# Tuning a minibinder against an archaeal matrixin

The starting design is a 72-residue minibinder that lies across a matrixin family metalloprotease from Archaea. Its first and third strands form backbone hydrogen bonds with the target, while two helices add side-chain contacts. Every structure and outcome here is a model's prediction, untested by experiment.

Target sequence: MTNETLDNVIYASFGNGRSTQHSAENIQRYEMGMAVVDGNTVRYHNSDDQANHKREAINMDKLVKDYLSSARGGAFLDYVRFRGGRLLDIKGVGAGDLGEHVVAALLSDGLEGYILSNYDGKSFESRVNEMAKMYGIDEKAMTEYVLTHELGHAAGYHSEEGVEGFIKDYFTSQAFRTSGEEREKYLELAKIAEKREAEAKEAGN

Starting binder: MKIDVEIETNGDDDDSERVKKLLLDFIAEMAKRSESIEDFKSRVRDFPSNVEIYEDENGDLYIGIRVKVYLF

Computed backbone of the complex, before any changes:
């Protein structure tokens, strides 16, 4: 992996070595369009849309925390360990302007990760609802899909084909362990993952 | 000091390039505002960044940052 362009190289002259400490309320994050939750503190990386990115970051933080603290999140973590893997630490959750076609993202340095929802004027909830209608499932099931997908990347499945195959197997496992409407949900999620796995394979992802 | 940034995305479409540019612009702005390496690390801590000091073949020190981005 090689940086061959100046676009990937930044030249900086740090000051006299003295550190300037900044409080969260004093930091004006210019044109990033992001807000990040760090523990119980929401930070802003946005000059123009702070209220919306704050709301989106708080909402995504609740979704991720609810997932990871739930029995279903525990089942996913157990499944990751069953497959011999380990989930990255999710250090933070946030929101940002990630482009028109993005629903969510995982940013990772290989040890820790941040989960972001996309807000470019359209909310994460609106995007998930559109996807849910496209796949014929309800919004909560689609939200579980999106979070499970990003956490699959956090479990070490880097390619789109690989992560969709991994969560397909997970959803299939959950279908065998559940009944009624919950089983039907997991069968549908597994079908979606199978379809997306095949599409990723065709695209060479 | 040179800051070598490697941003790897799970695709090469327009959204991937937009996010790479946003992250590079953010890191450049934080570096511009920073008074020290410690200050820089503090300013970029909300993005996963393994901020490491490396030595090139000439003995010159540089900062390396690696971020993987998985867009859904």
């Amino acid at each position: 992996m090689t940086n061959e362009t100046l676009d990937n190289v930044i030249y900086a002259s740090f000051g006299n070595g003295r550190s300037t400490q900044h409080s969260a309320e004093n930091i004006q994050r210019y044109e990033m369009g992001m807000a990040v939750v760090d523990g119980n503190t929401v930070r802003y990386h946005n000059s123009d849309d702070q209220a919306n990115h704050k709301r989106e970051a708080i909402n995504m933080d609740k979704l991720v925390k609810d997932y990871l603290s739930s029995a279903r999140g525990g089942a996913f973590l157990d499944y990751v360990r069953f497959r011999g893997g380990r989930l990255l630490d999710i250090k933070g959750v946030g929101a940002g302007d990630l482009g028109e076609h993005v629903v969510a993202a995982l940013l990772s340095d290989g040890l820790e990760g941040y989960i972001l929802s996309n807000y470019d004027g359209k909310s994460f909830e609106s995007r998930v609802n559109e996807m849910a209608k496209m796949y014929g499932i309800d919004e909560k099931a689609m939200t579980e899909y999106v979070l499970t997908h990003e956490l699959g990347h956090a479990a070490g499945y880097h390619s789109e084909e690989g992560v969709e195959g991994f969560i397909k197997d997970y959803f299939t496992s959950q279908a065998f362990r559940t009944s009624g409407e919950e089983r039907e949900k997991y069968l549908e999620l597994a079908k979606i993952a199978e379809k997306r796995e095949a599409e990723a394979k065709e695209a060479g992802n | 000091m040179k800051i070598d940034v490697e941003i790897e995305t799970n695709g090469d479409d327009d959204d991937s390039e937009r996010v790479k540019k946003l992250l590079l612009d953010f890191i450049a702005e934080m570096a511009k505002r920073s008074e020290s390496i410690e200050d820089f690390k503090s300013r970029v801590r909300d993005f996963p960044s393994n901020v490491e000091i490396y030595e090139d073949e000439n003995g010159d020190l540089y900062i390396g940052i690696r971020v993987k981005v998985y867009l859904f």

The binder's first strand runs beside target Asn8 to Ala12, and several binder side chains gather around target Phe14. Its third strand follows target Val103 to Ser108. Each candidate below mutates the baseline, meaning the best binder so far.

## 1. Positions 6, 30, 49 and 70

Q: This candidate changes glutamate 6 to serine, methionine 30 to tyrosine, serine 49 to arginine and tyrosine 70 to leucine. Of these, only Tyr70 is well engaged, against target Leu106, His153 and His158. Is the change neutral for binding?

A: No, it is predicted to be highly detrimental. The binder can no longer be placed reliably, so there are no contacts to explain the loss.

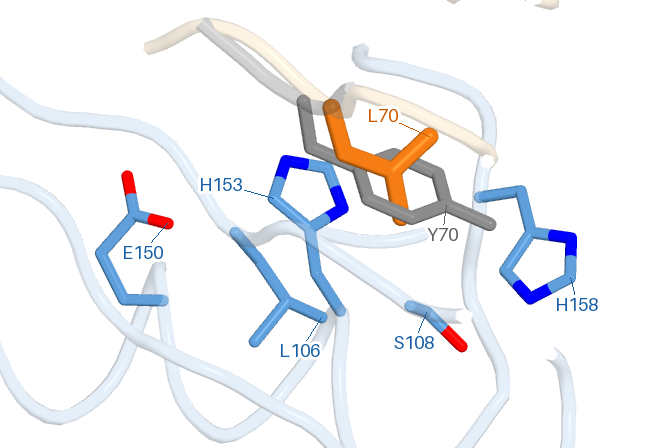
Tyrosine 70 (gray) to leucine (orange), with target residues including Leu106, His153 and His158 in blue. Throughout, dashed lines are the polar contacts of just the one model drawn; a bond that most other predictions lack is treated as absent in the text.

## 2. Positions 2, 10, 31 and 43

Q: What happens with lysine 2 to tyrosine, asparagine 10 to glutamine, alanine 31 to isoleucine and arginine 43 to asparagine? Binder Lys2 rests on target Val9 and Tyr11, and Asn10 hydrogen-bonds to target Glu160.

A: Predicted binding gets much weaker. The new Ile31 meets target Ile10, Ala12 and Phe14, but binder Ile3 and Ala28 lose their packing against Ile10. The added bulk may displace them.

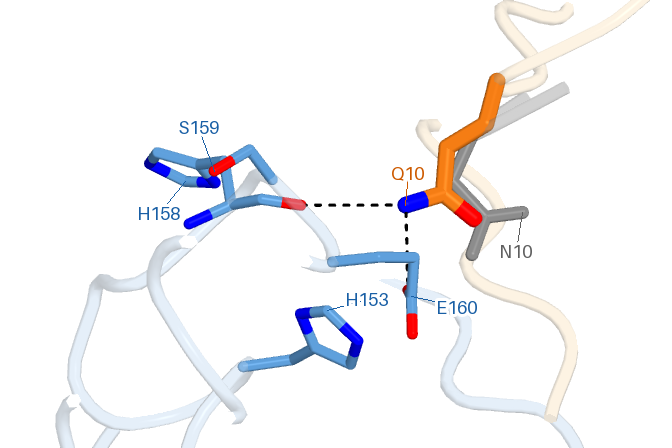
Asparagine 10 to glutamine, near target His158 and Glu160.

## 3. Positions 2 and 26

Q: I only have budget for improvements. Does lysine 2 to glutamate plus phenylalanine 26 to glutamate qualify? Binder Lys2 contacts target Val9 and Tyr11, while Phe26 contacts target Met32 and His45.

A: It doesn't; predicted binding falls sharply. The binder shifts, and Glu26 hydrogen-bonds to target His45 but leaves Met32. Losing that nonpolar contact may contribute.

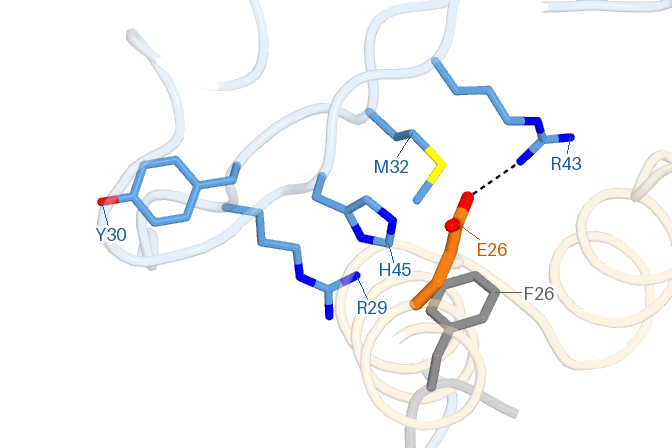
Phenylalanine 26 to glutamate, near target Met32 and His45.

## 4. Positions 2, 26, 48 and 68

Q: Take lysine 2 to glutamate and phenylalanine 26 to glutamate again, adding proline 48 to valine and lysine 68 to serine. Pro48 touches target Leu107 to Asp109 and Tyr114, and Lys68 pairs its backbone with target Ser108. Could this weaken the interaction?

A: Unlikely; it is predicted to strengthen it, and all four mutations enter the baseline. In a shifted pose, Val48 touches target Asp109 and Ser68 keeps the backbone bond. Together these two reverse the previous result, perhaps because replacing proline lets the loop resettle, though neither is tested alone.

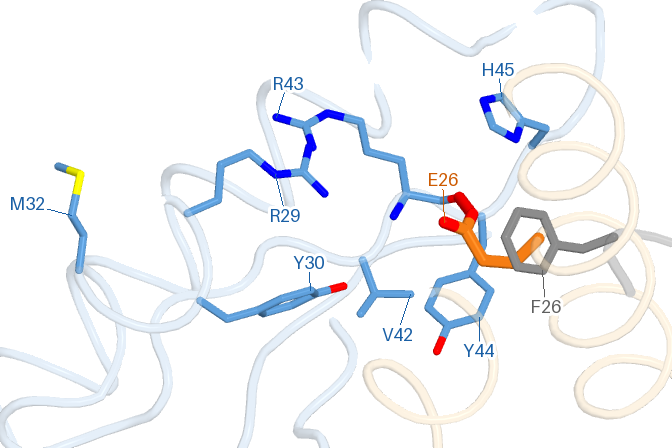
Phenylalanine 26 to glutamate, near target Arg43, Tyr44 and His45.

## 5. Positions 38 and 39

Q: Binder Glu38 and Asp39 graze target Ser19 and His22, respectively. True or false: glutamate 38 to glutamine with aspartate 39 to lysine strengthens binding.

A: False; modelled binding gets weaker. Neither new residue holds a contact, and binder Asp46 and Phe47 lose backbone hydrogen bonds. The charge change may unsettle the second helix.

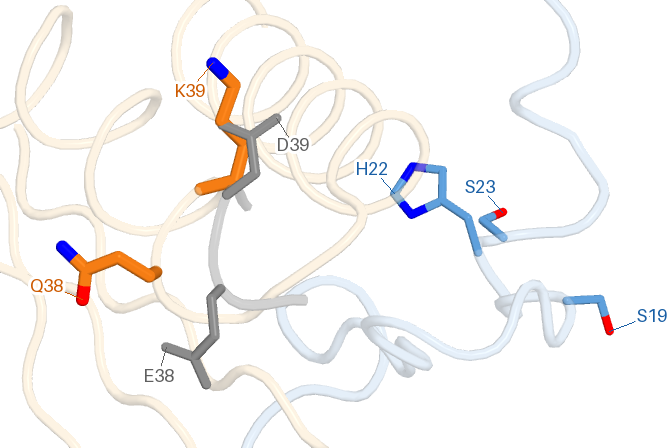
Glutamate 38 to glutamine and aspartate 39 to lysine, near target Ser19 and His22.

## 6. Positions 3 and 40

Q: Does isoleucine 3 to tyrosine with phenylalanine 40 to leucine strengthen binding? Both old residues lean on target Phe14, and Ile3 also pairs with target Ile10.

A: No, predicted binding is far weaker. Both positions disengage as the binder moves, and its Met1 lets go too. The cluster around Phe14 probably depends on shape as well as hydrophobicity.

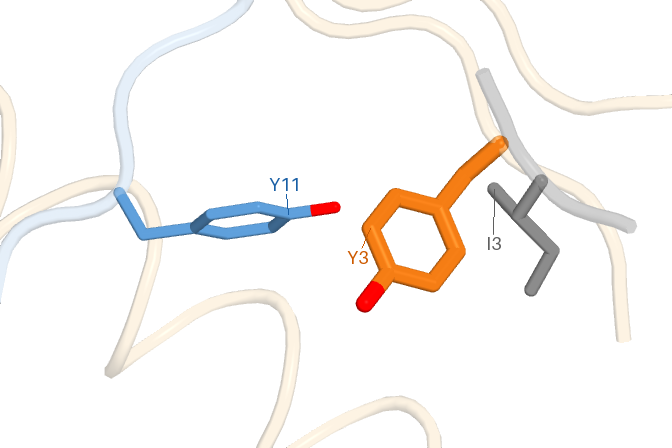
Isoleucine 3 to tyrosine near target Tyr11, with the old binder laid onto the new pose.

## 7. Positions 25 and 39

Q: Is aspartate 25 to tyrosine with aspartate 39 to lysine neutral? The aspartates only skim target His45 and His22, respectively.

A: No, it is computed to be detrimental. Tyr25 reaches target Tyr30 and Met32, but packing against target His22 and Leu111 is lost elsewhere. Lys39 appears in a second weaker candidate, making it a suspect without proving it responsible.

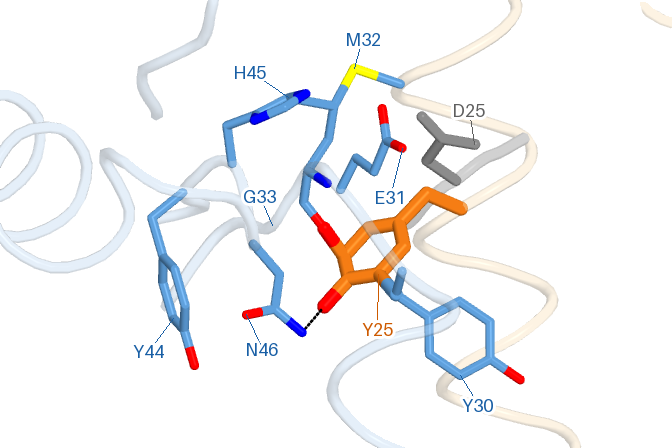
Aspartate 25 to tyrosine, near target Tyr30, Met32 and His45.

## 8. Positions 4 and 50

Q: What happens with aspartate 4 to threonine and asparagine 50 to methionine? Asp4 is peripheral, whereas Asn50 hydrogen-bonds to target Asp109 through both backbone and side chain.

A: Predicted binding weakens. Methionine keeps the packing and backbone bond but cannot replace the amide's hydrogen bond. Binder Val48 and Val67 also lose contact with Asp109, suggesting that the amide helps organize this patch.

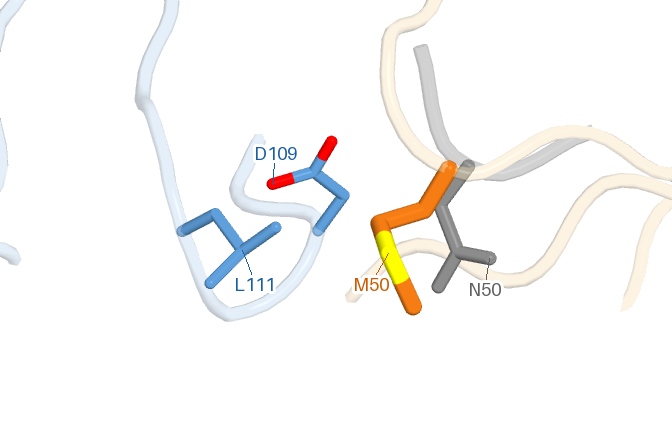
Asparagine 50 to methionine, beside target Asp109 and Leu111.

## 9. Positions 48 and 67

Q: If only improvements make the budget, does valine 48 to tyrosine with valine 67 to leucine qualify? Both valines touch target Asp109, and Val67 also meets target Leu107 and Ser108.

A: It doesn't; computed binding drops steeply. Tyr48 makes only glancing contact, Leu67 retains just Asp109, and binder Ser49 loses a backbone bond. Larger side chains seem to fit poorly here.

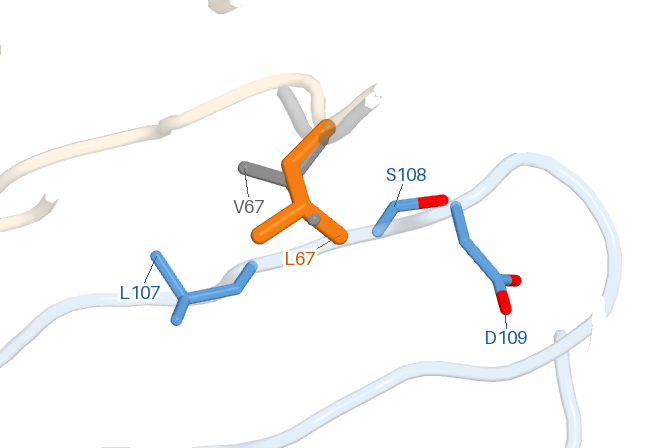
Valine 67 to leucine, beside target Leu107, Ser108 and Asp109.

## 10. Positions 3, 28, 49 and 70

Q: Could isoleucine 3 to phenylalanine, alanine 28 to valine, serine 49 to lysine and tyrosine 70 to isoleucine weaken binding? Ile3 and Ala28 touch target Ile10, Ser49 bonds to target Lys91, Asp109 and Glu112, and Tyr70 meets target His153 and His158.

A: Yes, a large loss is predicted. No dependable binding arrangement emerges, and with several contact sites altered, the cause is unresolved.

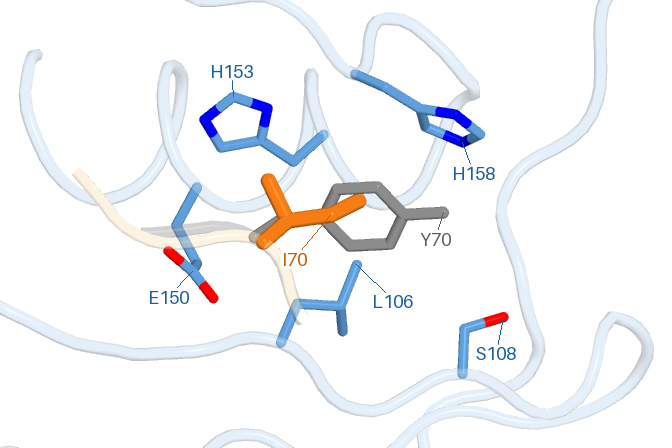
Tyrosine 70 to isoleucine, near target Leu106, His153 and His158.

## 11. Positions 46 and 72

Q: Binder Asp46 bonds through its backbone to target Lys91, and Phe72 nestles among target Val103, Met131, Tyr145, Val146, His149 and Arg196. True or false: aspartate 46 to leucine with phenylalanine 72 to histidine strengthens binding.

A: False; predicted binding is much weaker. Leu46 finds target Tyr30 and Met34. His72 gains hydrogen bonds to target Glu150 and Arg196 but loses Met131 and Tyr145, probably a poor trade in a largely hydrophobic pocket.

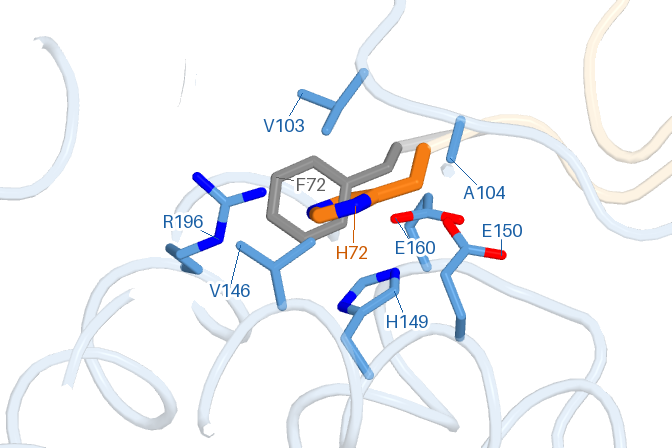
Phenylalanine 72 to histidine, near target Val146, His149, Glu150 and Arg196.

## 12. Positions 38 and 40

Q: Does glutamate 38 to alanine with phenylalanine 40 to isoleucine strengthen binding? Glu38 brushes target Ser19, and Phe40 sits against target Phe14.

A: No, modelled binding is far weaker. The binder shifts, neither new residue holds a contact, and the first strand loses contacts. This echoes candidate 6, suggesting that an aliphatic side chain cannot replace the ring at 40.

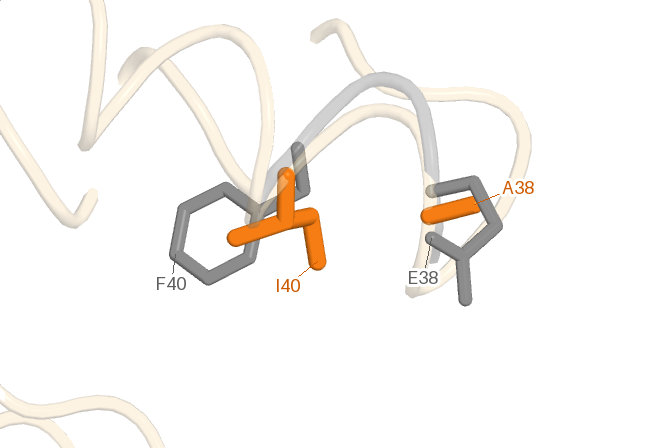
Phenylalanine 40 to isoleucine and glutamate 38 to alanine, with the old binder laid onto the new pose.

## 13. Positions 4, 23, 37 and 43

Q: Is it neutral to change aspartate 4 to asparagine, leucine 23 to lysine, isoleucine 37 to phenylalanine and arginine 43 to threonine? The last three contact target Leu107, Phe14 and His22, respectively.

A: No, it is predicted to be very damaging, and the binder's placement becomes uncertain. A charge at a nonpolar contact or crowding near Phe14 could be responsible, but both are guesses.

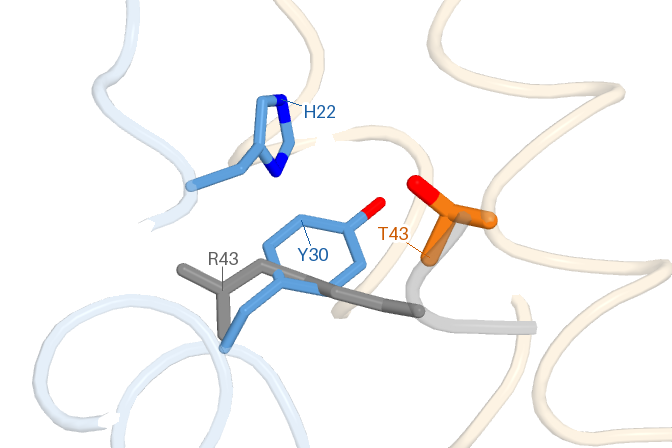
Arginine 43 to threonine, near target His22 and Tyr30.

## 14. Positions 2 and 6

Q: What happens with glutamate 2 to lysine and glutamate 6 to histidine? Glu2 lies on target Val9 and Tyr11, while Glu6 has no lasting partner.

A: Predicted binding is roughly unchanged, so the baseline stays. Lys2 makes the same contacts and His6 stays free. Packing at position 2 probably uses the carbon stem that glutamate and lysine share.

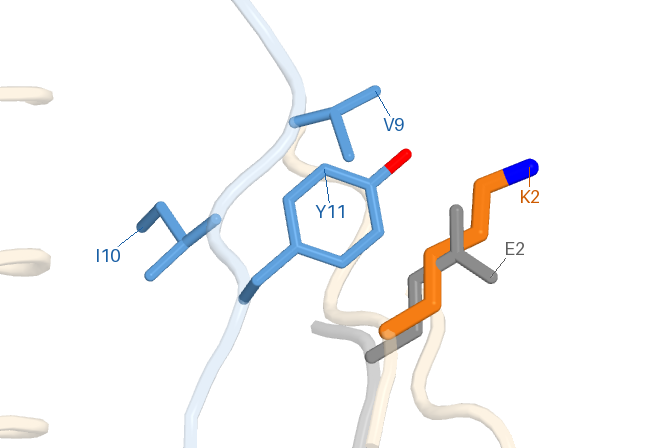
Glutamate 2 to lysine, beside target Val9 and Tyr11.

## 15. Positions 4 and 71

Q: With budget only for gains, does aspartate 4 to isoleucine plus leucine 71 to phenylalanine qualify? Asp4 grazes target Asn8 and Val9, and Leu71 touches target Val102.

A: It qualifies; predicted binding rises, and both mutations join the baseline. Phe71 spans target Val102 and Ala105, while binder Glu6 gains a hydrogen bond to target Asn8. The broader ring may help, as may isoleucine's preference for strands, although Ile4 remains peripheral.

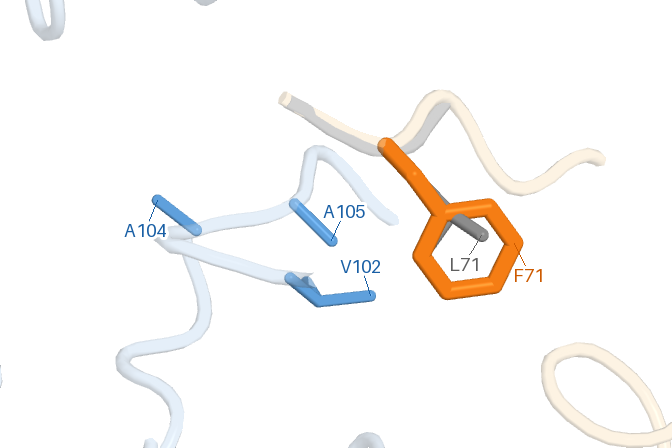
Leucine 71 to phenylalanine, beside target Val102 and Ala105.

## 16. Positions 25 and 33

Q: Could aspartate 25 to glycine with arginine 33 to glutamate weaken binding? In this baseline, Asp25 hydrogen-bonds to target His45 and Arg33 has no regular partner.

A: Unlikely; binding is expected to stay similar, and the baseline is kept. Neither new residue engages the target, so the His45 bond appears dispensable.

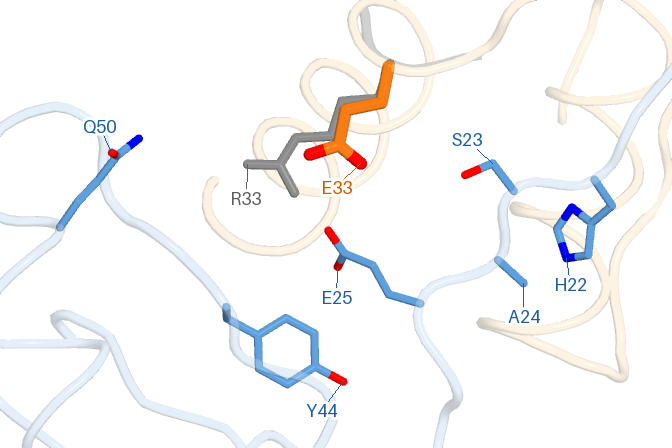
Arginine 33 to glutamate, near target His22, Glu25 and Tyr44.

## 17. Positions 15, 32, 37 and 47

Q: Do aspartate 15 to proline, lysine 32 to alanine, isoleucine 37 to valine and phenylalanine 47 to leucine strengthen binding? Asp15 skims target Leu98 and Val102, Lys32 is free, Ile37 touches target Phe14, and Phe47 meets target Arg43 and Tyr114.

A: Yes, predicted binding strengthens, and all four are carried forward. Pro15 settles against target Val102, and binder Arg18 gains a salt bridge to target Asp97. Val37 keeps its contact, while Leu47 gives up only its packing against Tyr114. Proline may help seat the first helix, but its effect is not isolated.

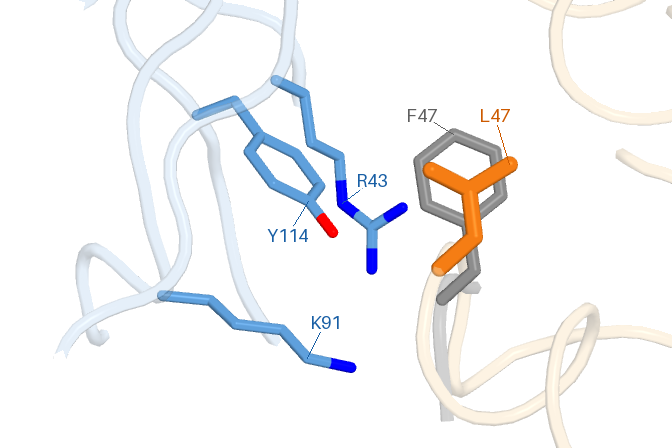
Phenylalanine 47 to leucine, near target Arg43, Lys91 and Tyr114.

## 18. Positions 24 and 70

Q: Is leucine 24 to glycine with tyrosine 70 to glutamine neutral? Leu24 covers target Asp7, Asn8 and Ile10, while Tyr70 lies against target Leu106, His153 and His158.

A: No, it is predicted to be detrimental. Gly24 loses its contacts, and Gln70 keeps the histidines and a backbone bond but no longer packs against Leu106. Reduced nonpolar contact at either site could explain the loss.

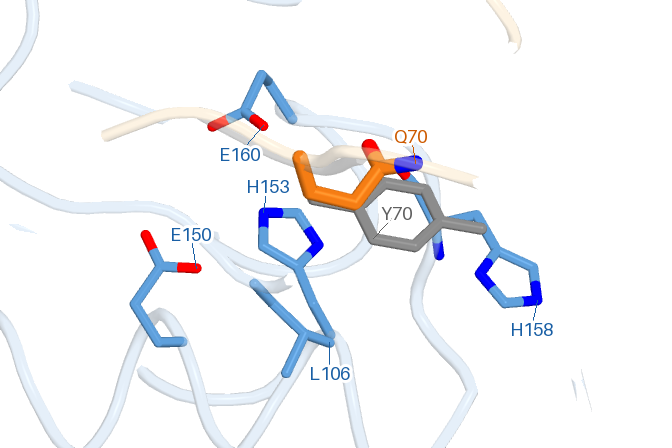
Tyrosine 70 to glutamine, near target Leu106, His153 and His158.

## What this target wants

The best design is candidate 17, which also carries the mutations of candidates 4 and 15. It is predicted to bind far better than the start, with a confidently modelled interface.

Final binder: MEIIVEIETNGDDDPSERVKKLLLDEIAEMAARSESVEDFKSRVRDLVSNVEIYEDENGDLYIGIRVSVYFF

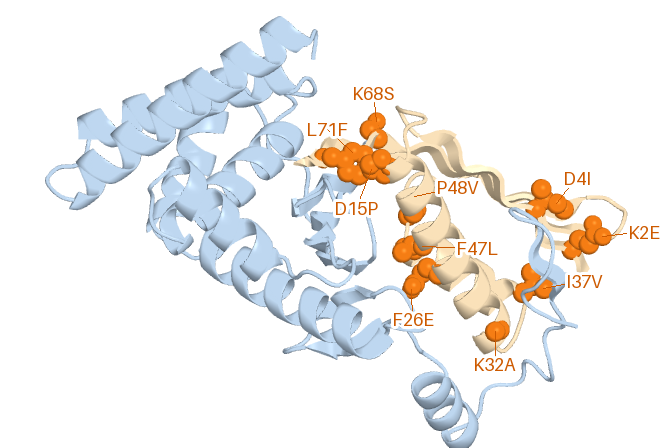
The final complex, with the target pale blue, the binder pale orange and side chains that differ from the start as orange spheres.

The predictions favor keeping both binder strands paired with the target and supported by well-fitted nonpolar side chains. Around target Ile10 and Phe14, that means binder Met1, Ile3, Leu24, a small Ala28, valine or isoleucine at 37, and an aromatic Phe40. At the other end, they favor three binder rings: Tyr70 by the target histidines, Phe71 over target Val102 and Ala105, and Phe72 in its pocket. Near target Asp109, they favor compact valines at binder positions 48 and 67, with Ser49 and Asn50 supplying hydrogen bonds.

Binder positions 2, 6, 25 and 33 look more forgiving. Because mutations always come in groups, the warnings are inferences: avoid extra bulk at 3, 48 and 67, positive charge at 39 and 49, and replacing the side chains at 40, 70 and 72. In these predictions, a new contact seldom makes up for disturbing a patch that already fits.